# A Nanobody Against an Actinomycete Cysteine Methyltransferase

Let's begin with an arginine. It sits on a loop of our target, a cysteine methyltransferase from Actinomycetes, and hydrogen-bonds to the backbone of the nanobody's CDR3. Beside it lie a short strand and a largely hydrophobic helical surface.

Here is the target: MDEDYVEAVLALVEQVPPGRVTTYGAIARLVGTAGPRQVGQVMALHGDAVPWWRVVHADGRPATCHDGTALKHLRAEGVPLTASGRVDVTPAR

And our starting nanobody: EVQLVESGGGLVQPGGSLTLSCAASGFTDDIFMMAWYRQAPGKKRELVAGILASGYTLYDDSVKGRFTISRDNAKNSVYLQMNSLRAEDTAVYYCARYSWGDSVVLDAVWGQGTLVTVSS

Backbone model:
């Protein structure tokens, strides 16, 4: 995997503030060179030092890497979750 | 409501230069990233350049060394200096602003686009 691509993904995720999230798809569009699956690979392999739990799936499901601990982190930051444990990813208008 | 107003597009010869401008109206605190995308006929919209609030910049490989993104925080504006223009740079260029606003999820606001035509 290209080192510059990894650096770009991590730089973007690092700047997501507590209590806010983005999606794998949004990160992919921001970087512009690969799809959300490749973003997921970067997060699984290199994401330990960045707030990886703030990147969720398009349907709001939390990340499953790091032994499934994303939901705990999201709750601690006050991220609103549905009864099924999903983030509401509908954009504000 | 935040609106983005693009300007600076036009017709230029190969090797020429243009500066695109994008001004954001409304309060735009908590901007994550401002970016330029482009869409050529029959192709998907693709990232050209982006600049984060921190000043970190991203460029598509095809424009590195030729295009420079910059930001004026006081004017809530972003610029794209395009040098050494080529025919393949012909596209509609869109400004995008990424922020959270009142939402928990990052979202984008898009401009209407400005046409850049590079033709001899």
């Amino acid at each position: 995997m290209d080192e510059d691509y990894v650096e770009a993904v991590l730089a973007l995720v690092e700047q997501v503030p507590p209590g806010r999230v983005t999606t794998y798809g949004a990160i992919a569009r921001l970087v512009g060179t690969a799809g959300p699956r490749q973003v997921g690979q970067v997060m699984a392999l290199h994401g330990d030092a960045v707030p990886w739990w703030r990147v969720v799936h398009a349907d709001g499901r939390p990340a499953t890497c790091h032994d499934g601990t994303a939901l705990k982190h999201l709750r601690a930051e006050g991220v609103p979750l549905t009864a099924s444990g999903r983030v509401d990813v509908t954009p504000a208008r | 409501e935040v609106q983005l107003v693009e300007s600076g597009g036009g017709l230029v010869q190969p090797g020429g230069s243009l500066t695109l401008s994008c001004a954001a109206s409304g309060f735009t605190d908590d901007i994550f990233m401002m970016a330029w995308y482009r869409q050529a006929p029959g192709k998907k919209r693709e990232l050209v350049a982006g600049i984060l609030a921190s000043g970190y910049t991203l460029y598509d490989d095809s424009v590195k060394g030729r295009f420079t993104i910059s930001r004026d925080n006081a004017k809530n504006s972003v610029y794209l200096q395009m040098n050494s223009l080529r025919a393949e740079d012909t596209a509609v260029y869109y400004c995008a602003r990424y922020s959270w606003g009142d939402s928990v999820v990052l979202d984008a606001v898009w401009g209407q686009g400005t046409l850049v035509t590079v033709s001899s």

Every structure and effect on binding here is computed, with none measured experimentally. Numbering runs sequentially along each chain, without an antibody scheme. Swaps are always in the binder, and each variant is built on and compared with the reference, the best design so far.

## 1. F32→I and L52→I

F32 in CDR1 and L52 in CDR2 both rest against target L12 and Q15, and F32 also reaches target L30. With isoleucine at both, predicted binding is reduced. I52 adds target A11, but I32 keeps only Q15, suggesting that the ring's reach is missed.

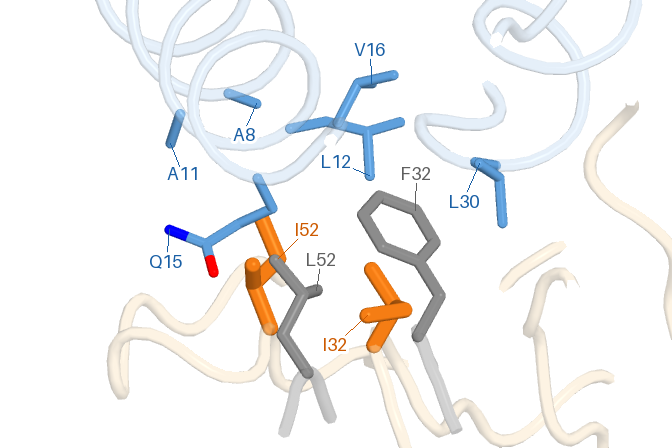
F32→I and L52→I, with old side chains gray, new ones orange, and target residues including L12, Q15 and L30 blue. Throughout, dashed lines are the polar contacts of just the one model drawn; some don't hold up in repeat predictions, and the text doesn't count them.

## 2. V104→W, V105→K and L106→Y

In CDR3, V104 and L106 pair backbones with target V21, while V105 touches target V21 and V89. Predicted affinity decreases. The new side chains find some contacts, but the pairing disappears, perhaps because their bulk displaces the loop.

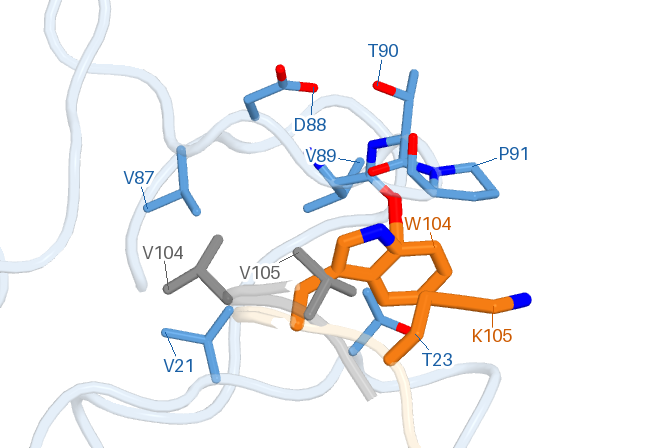
V104→W and V105→K beside target V21, D88, V89 and P91.

## 3. F32→S, G101→Q and S103→N

Now we replace F32, on the target's helices, along with the CDR3 residues whose backbones bond to that arginine, target R20. Predicted binding is sharply reduced. No reliable pose emerges, so contacts cannot tell us which swap is responsible.

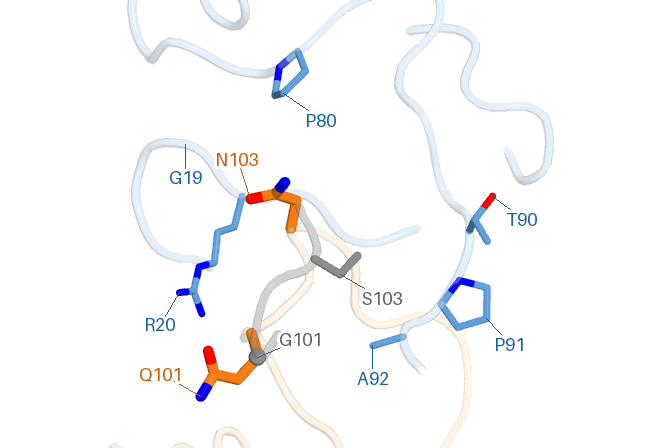
G101→Q and S103→N near target R20 and P91.

## 4. Y98→V and G101→L

In CDR3, Y98 leans on target L30 and G101 bonds to target R20. This pair lowers predicted affinity. V98 still touches L30, but L101 loses the bond, even as binder D30 gains a salt bridge to R20. The loop may need glycine's flexibility.

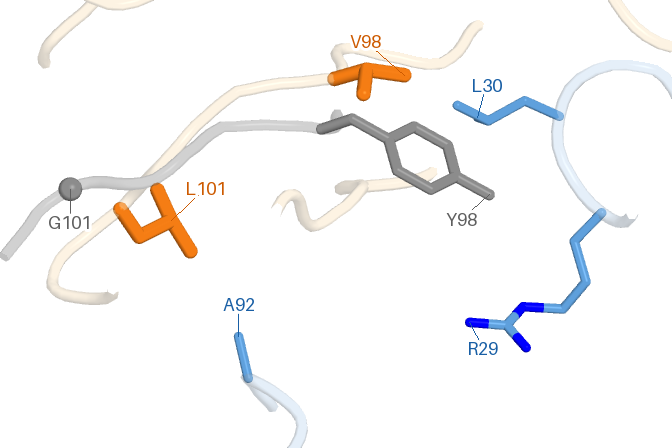
Y98→V and G101→L with target R29, L30 and A92.

## 5. W100→F

W100 in CDR3 lies against target V16, P17 and R20 and hydrogen-bonds to the backbone of target V21. Predicted binding is essentially unchanged, and the reference stays. Phenylalanine keeps only P17 and R20, so the indole's hydrogen bond seems dispensable.

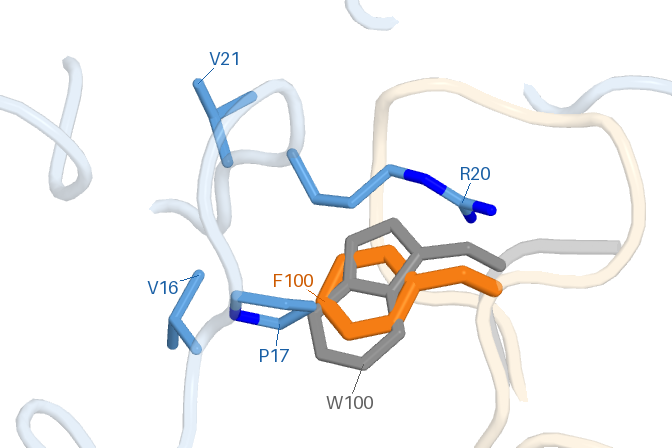
W100→F against target V16, P17, R20 and V21.

## 6. W100→L

What about leucine against that same target loop? Predicted affinity decreases. L100 touches only target P17, and binder S103 and V104 lose their backbone bonds. A flat ring against the arginine probably helps seat CDR3.

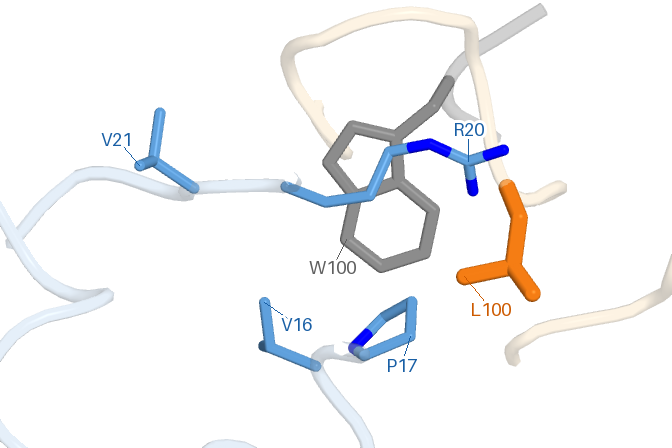
W100→L against target V16, P17, R20 and V21.

## 7. S54→N

Over in CDR2, S54 hydrogen-bonds to target Q15. Asparagine improves predicted binding and joins the reference. It trades that bond for packing against Q15. The larger amide may fit more snugly, though the contacts alone don't explain the gain.

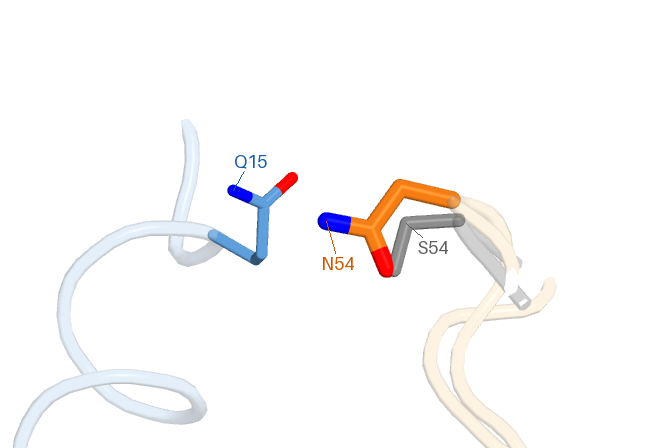
S54→N beside target Q15.

## 8. D107→E

D107 in CDR3 just grazes target P91. Lengthening it leaves predicted affinity about the same, so the reference keeps aspartate. Glutamate settles against the proline, but that contact apparently adds little.

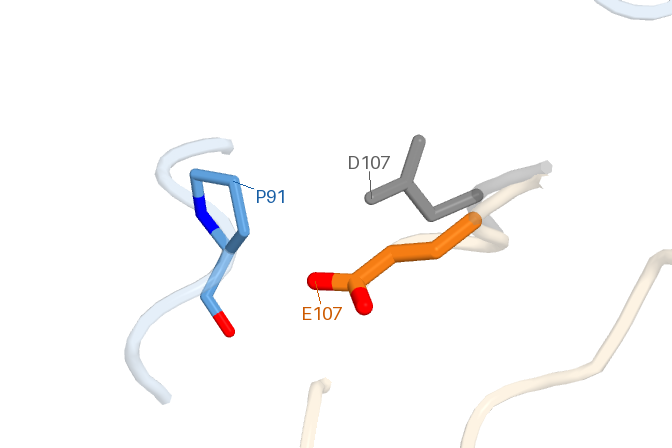
D107→E beside target P91.

## 9. W100→F and V104→G

W100 covers the target's arginine loop, and V104 touches target V79 and P80. Predicted binding is reduced. G104 keeps its backbone bond to target V21 but loses the packing. Since W100→F alone was neutral, glycine is the likelier cause.

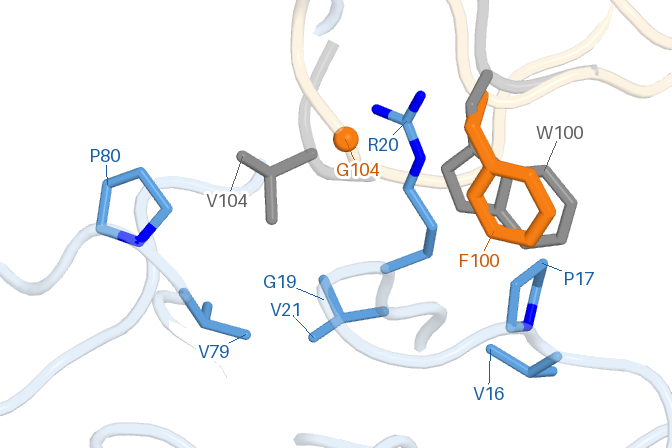
W100→F and V104→G among target R20, V21, V79 and P80.

## 10. M33→A, W100→F and D107→E

M33 in CDR1 touches target L30, W100 meets the arginine loop, and D107 skims target P91. Predicted affinity increases, and we carry all three swaps forward. A33 still reaches L30, F100 holds target P17 and R20, and E107 contacts P91. The last two swaps were separately neutral, so the gain could reflect either trimming methionine or the combination.

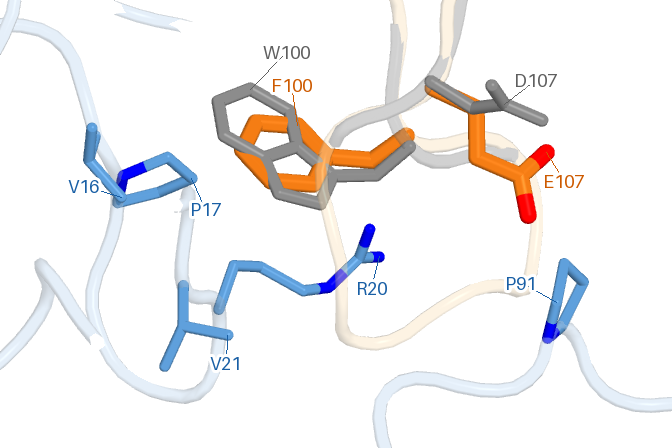
W100→F and D107→E with target P17, R20 and P91.

## 11. F32→N and L52→I

F32 now covers target L12, Q15 and V16, with L52 also on L12. We get a large decrease in predicted affinity. I52 broadens its contacts, but N32 offers only a backbone bond to Q15. Extra packing from CDR2 seemingly cannot replace the ring.

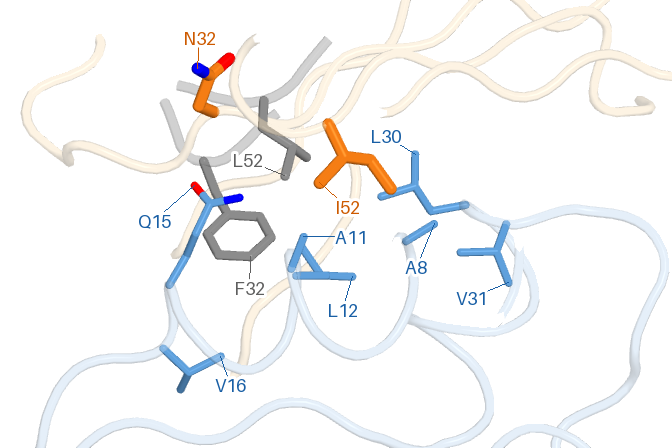
F32→N and L52→I facing target A11, L12, Q15 and V16.

## 12. F100→D and V104→K

F100 rests on target P17 and R20, and V104 on target P80. With both positions charged, predicted binding is greatly reduced, and the complex cannot be modelled with confidence. Aspartate might seem to suit an arginine, but burying charges against prolines is probably costly.

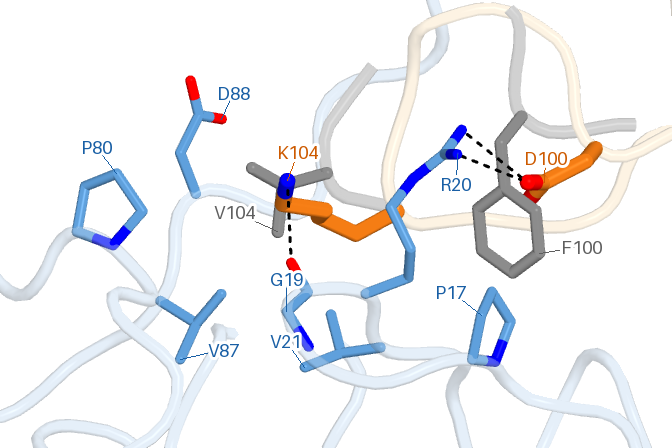
F100→D and V104→K near target P17, R20 and P80.

## 13. V104→P and A108→T

V104 bonds to target V21 and touches target P80, while A108, also in CDR3, has no lasting contact. Predicted binding is improved, and both swaps enter the reference. P104 preserves those contacts, T108 brushes target R29, and binder D30 gains a salt bridge to target R20. Proline may stiffen the loop in its bound shape, although neither swap is tested alone.

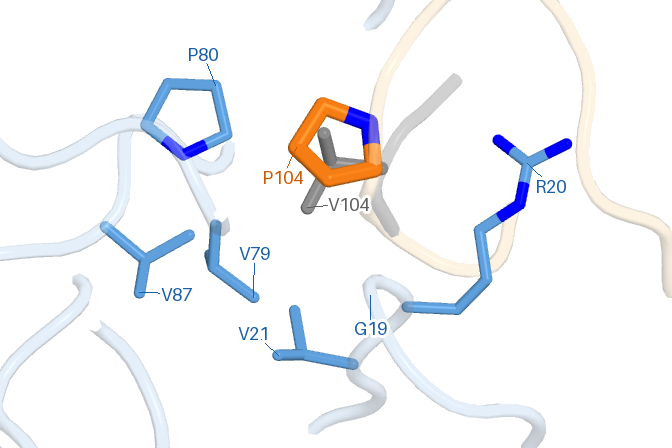
V104→P beside target R20, V21 and P80.

## 14. F32→K, L52→F and Y98→I

Between them, these binder residues cover target L12, Q15, V16 and L30. Predicted affinity falls steeply. With no dependable pose, we can only suspect that lysine's charge and the altered shapes suit this hydrophobic patch poorly.

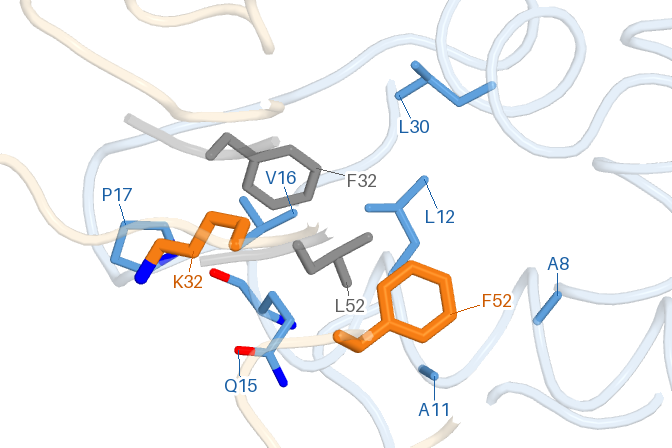
F32→K and L52→F facing target L12, Q15 and L30.

## 15. F100→V and S103→D

F100 lies on target P17 and R20, while S103 bonds to R20 and touches target P91. Predicted binding is strongly reduced, and the binder's placement is uncertain. Losing the ring could explain it, as with leucine earlier, but the added charge may contribute.

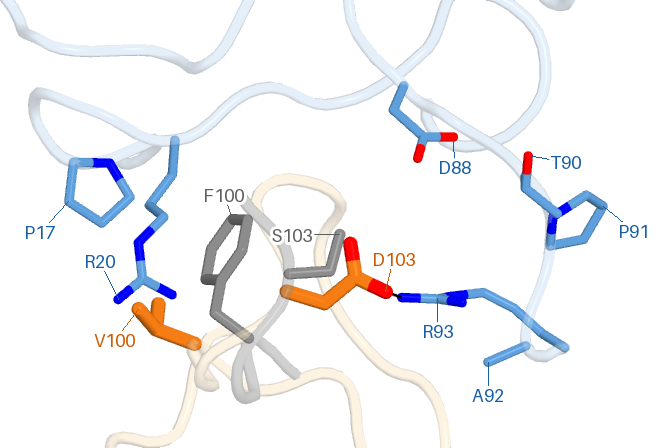
F100→V and S103→D near target P17, R20 and P91.

## 16. D30→G and L106→N

D30 in CDR1 forms the salt bridge to target R20; L106 pairs with target V21 and touches target T22. Predicted affinity decreases markedly. The bridge vanishes, while N106 keeps its contacts and adds a hydrogen bond to T22. Either the lost charge or leucine's lost hydrophobic surface could be responsible.

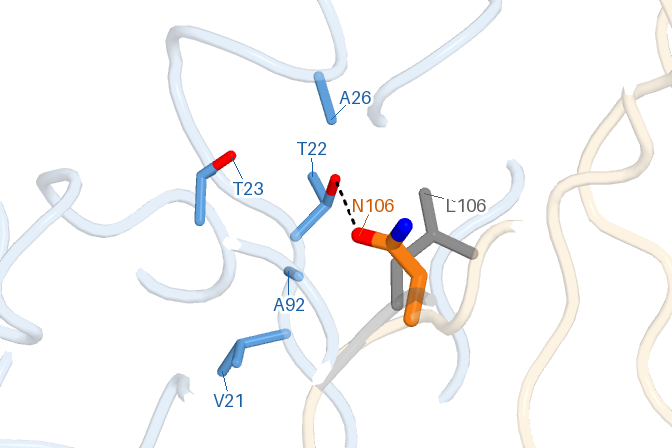
L106→N beside target V21 and T22.

## 17. L58→T and L106→H

L58 in CDR2 lightly contacts target A8, L12 and L30, and L106 lies along the target's strand. Here predicted binding is reduced. T58 bonds to the backbone of target L30, and H106 to target T22. Yet position 106 loses its backbone pairing and binder D30 its salt bridge, which may outweigh those gains.

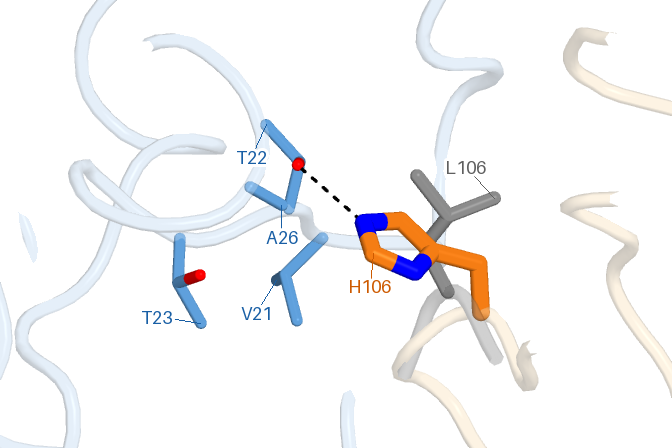
L106→H beside target V21, T22 and A26.

## 18. F100→W and L106→W

F100 sits on target P17 and R20, and L106 on target T22. Tryptophan at both brings a large drop in predicted affinity. Each gains contacts, but binder D30 loses its bridge and F32 loses target V16 and L30. Position 100 accommodated tryptophan before, so bulk at 106 is the stronger suspect.

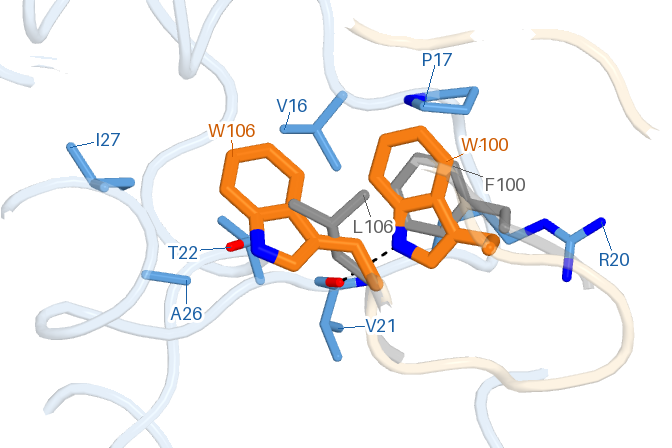
F100→W and L106→W among target P17, R20, T22 and A26.

## 19. F32→Y

F32 spans target L12, Q15, V16 and L30. Adding a hydroxyl leaves predicted binding roughly unchanged, and we keep phenylalanine. Tyrosine preserves that packing and bonds to the backbone of L12, suggesting that the ring does the work.

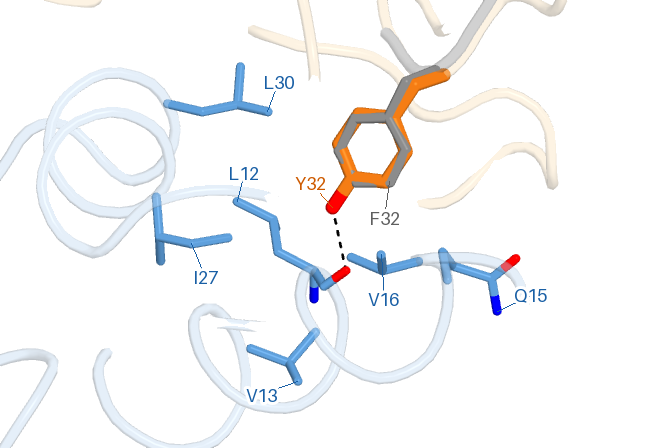
F32→Y against target L12, Q15, V16 and L30.

## What the target wants

The best design is variant 13, with predicted binding greatly improved over the start. It carries M33→A, S54→N, W100→F, V104→P, D107→E and A108→T.

Its sequence is: EVQLVESGGGLVQPGGSLTLSCAASGFTDDIFAMAWYRQAPGKKRELVAGILANGYTLYDDSVKGRFTISRDNAKNSVYLQMNSLRAEDTAVYYCARYSFGDSPVLETVWGQGTLVTVSS

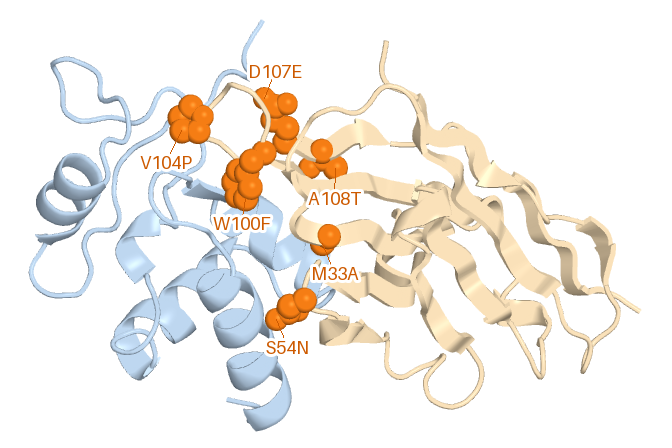
The final complex, with the target pale blue, the binder pale orange, and side chains that differ from the start as orange spheres.

So what do the predictions favor? First, aromatic rings: phenylalanine or tyrosine at binder position 32, against the helices, and phenylalanine or tryptophan at 100, against target P17 and R20. Second, a CDR3 that pairs backbones with target V21, with proline or valine at 104 and leucine at 106, though that evidence comes from combined swaps. Around this core, they favor asparagine at 54 beside target Q15, and possibly aspartate at 30 and glycine at 101 to engage the arginine.

They disfavor variants that drop either ring, put charge on the hydrophobic contacts, or place bulky or polar residues at 106. An extra hydrogen bond is no guarantee of higher predicted affinity, so protect the packing and the backbone pairing first.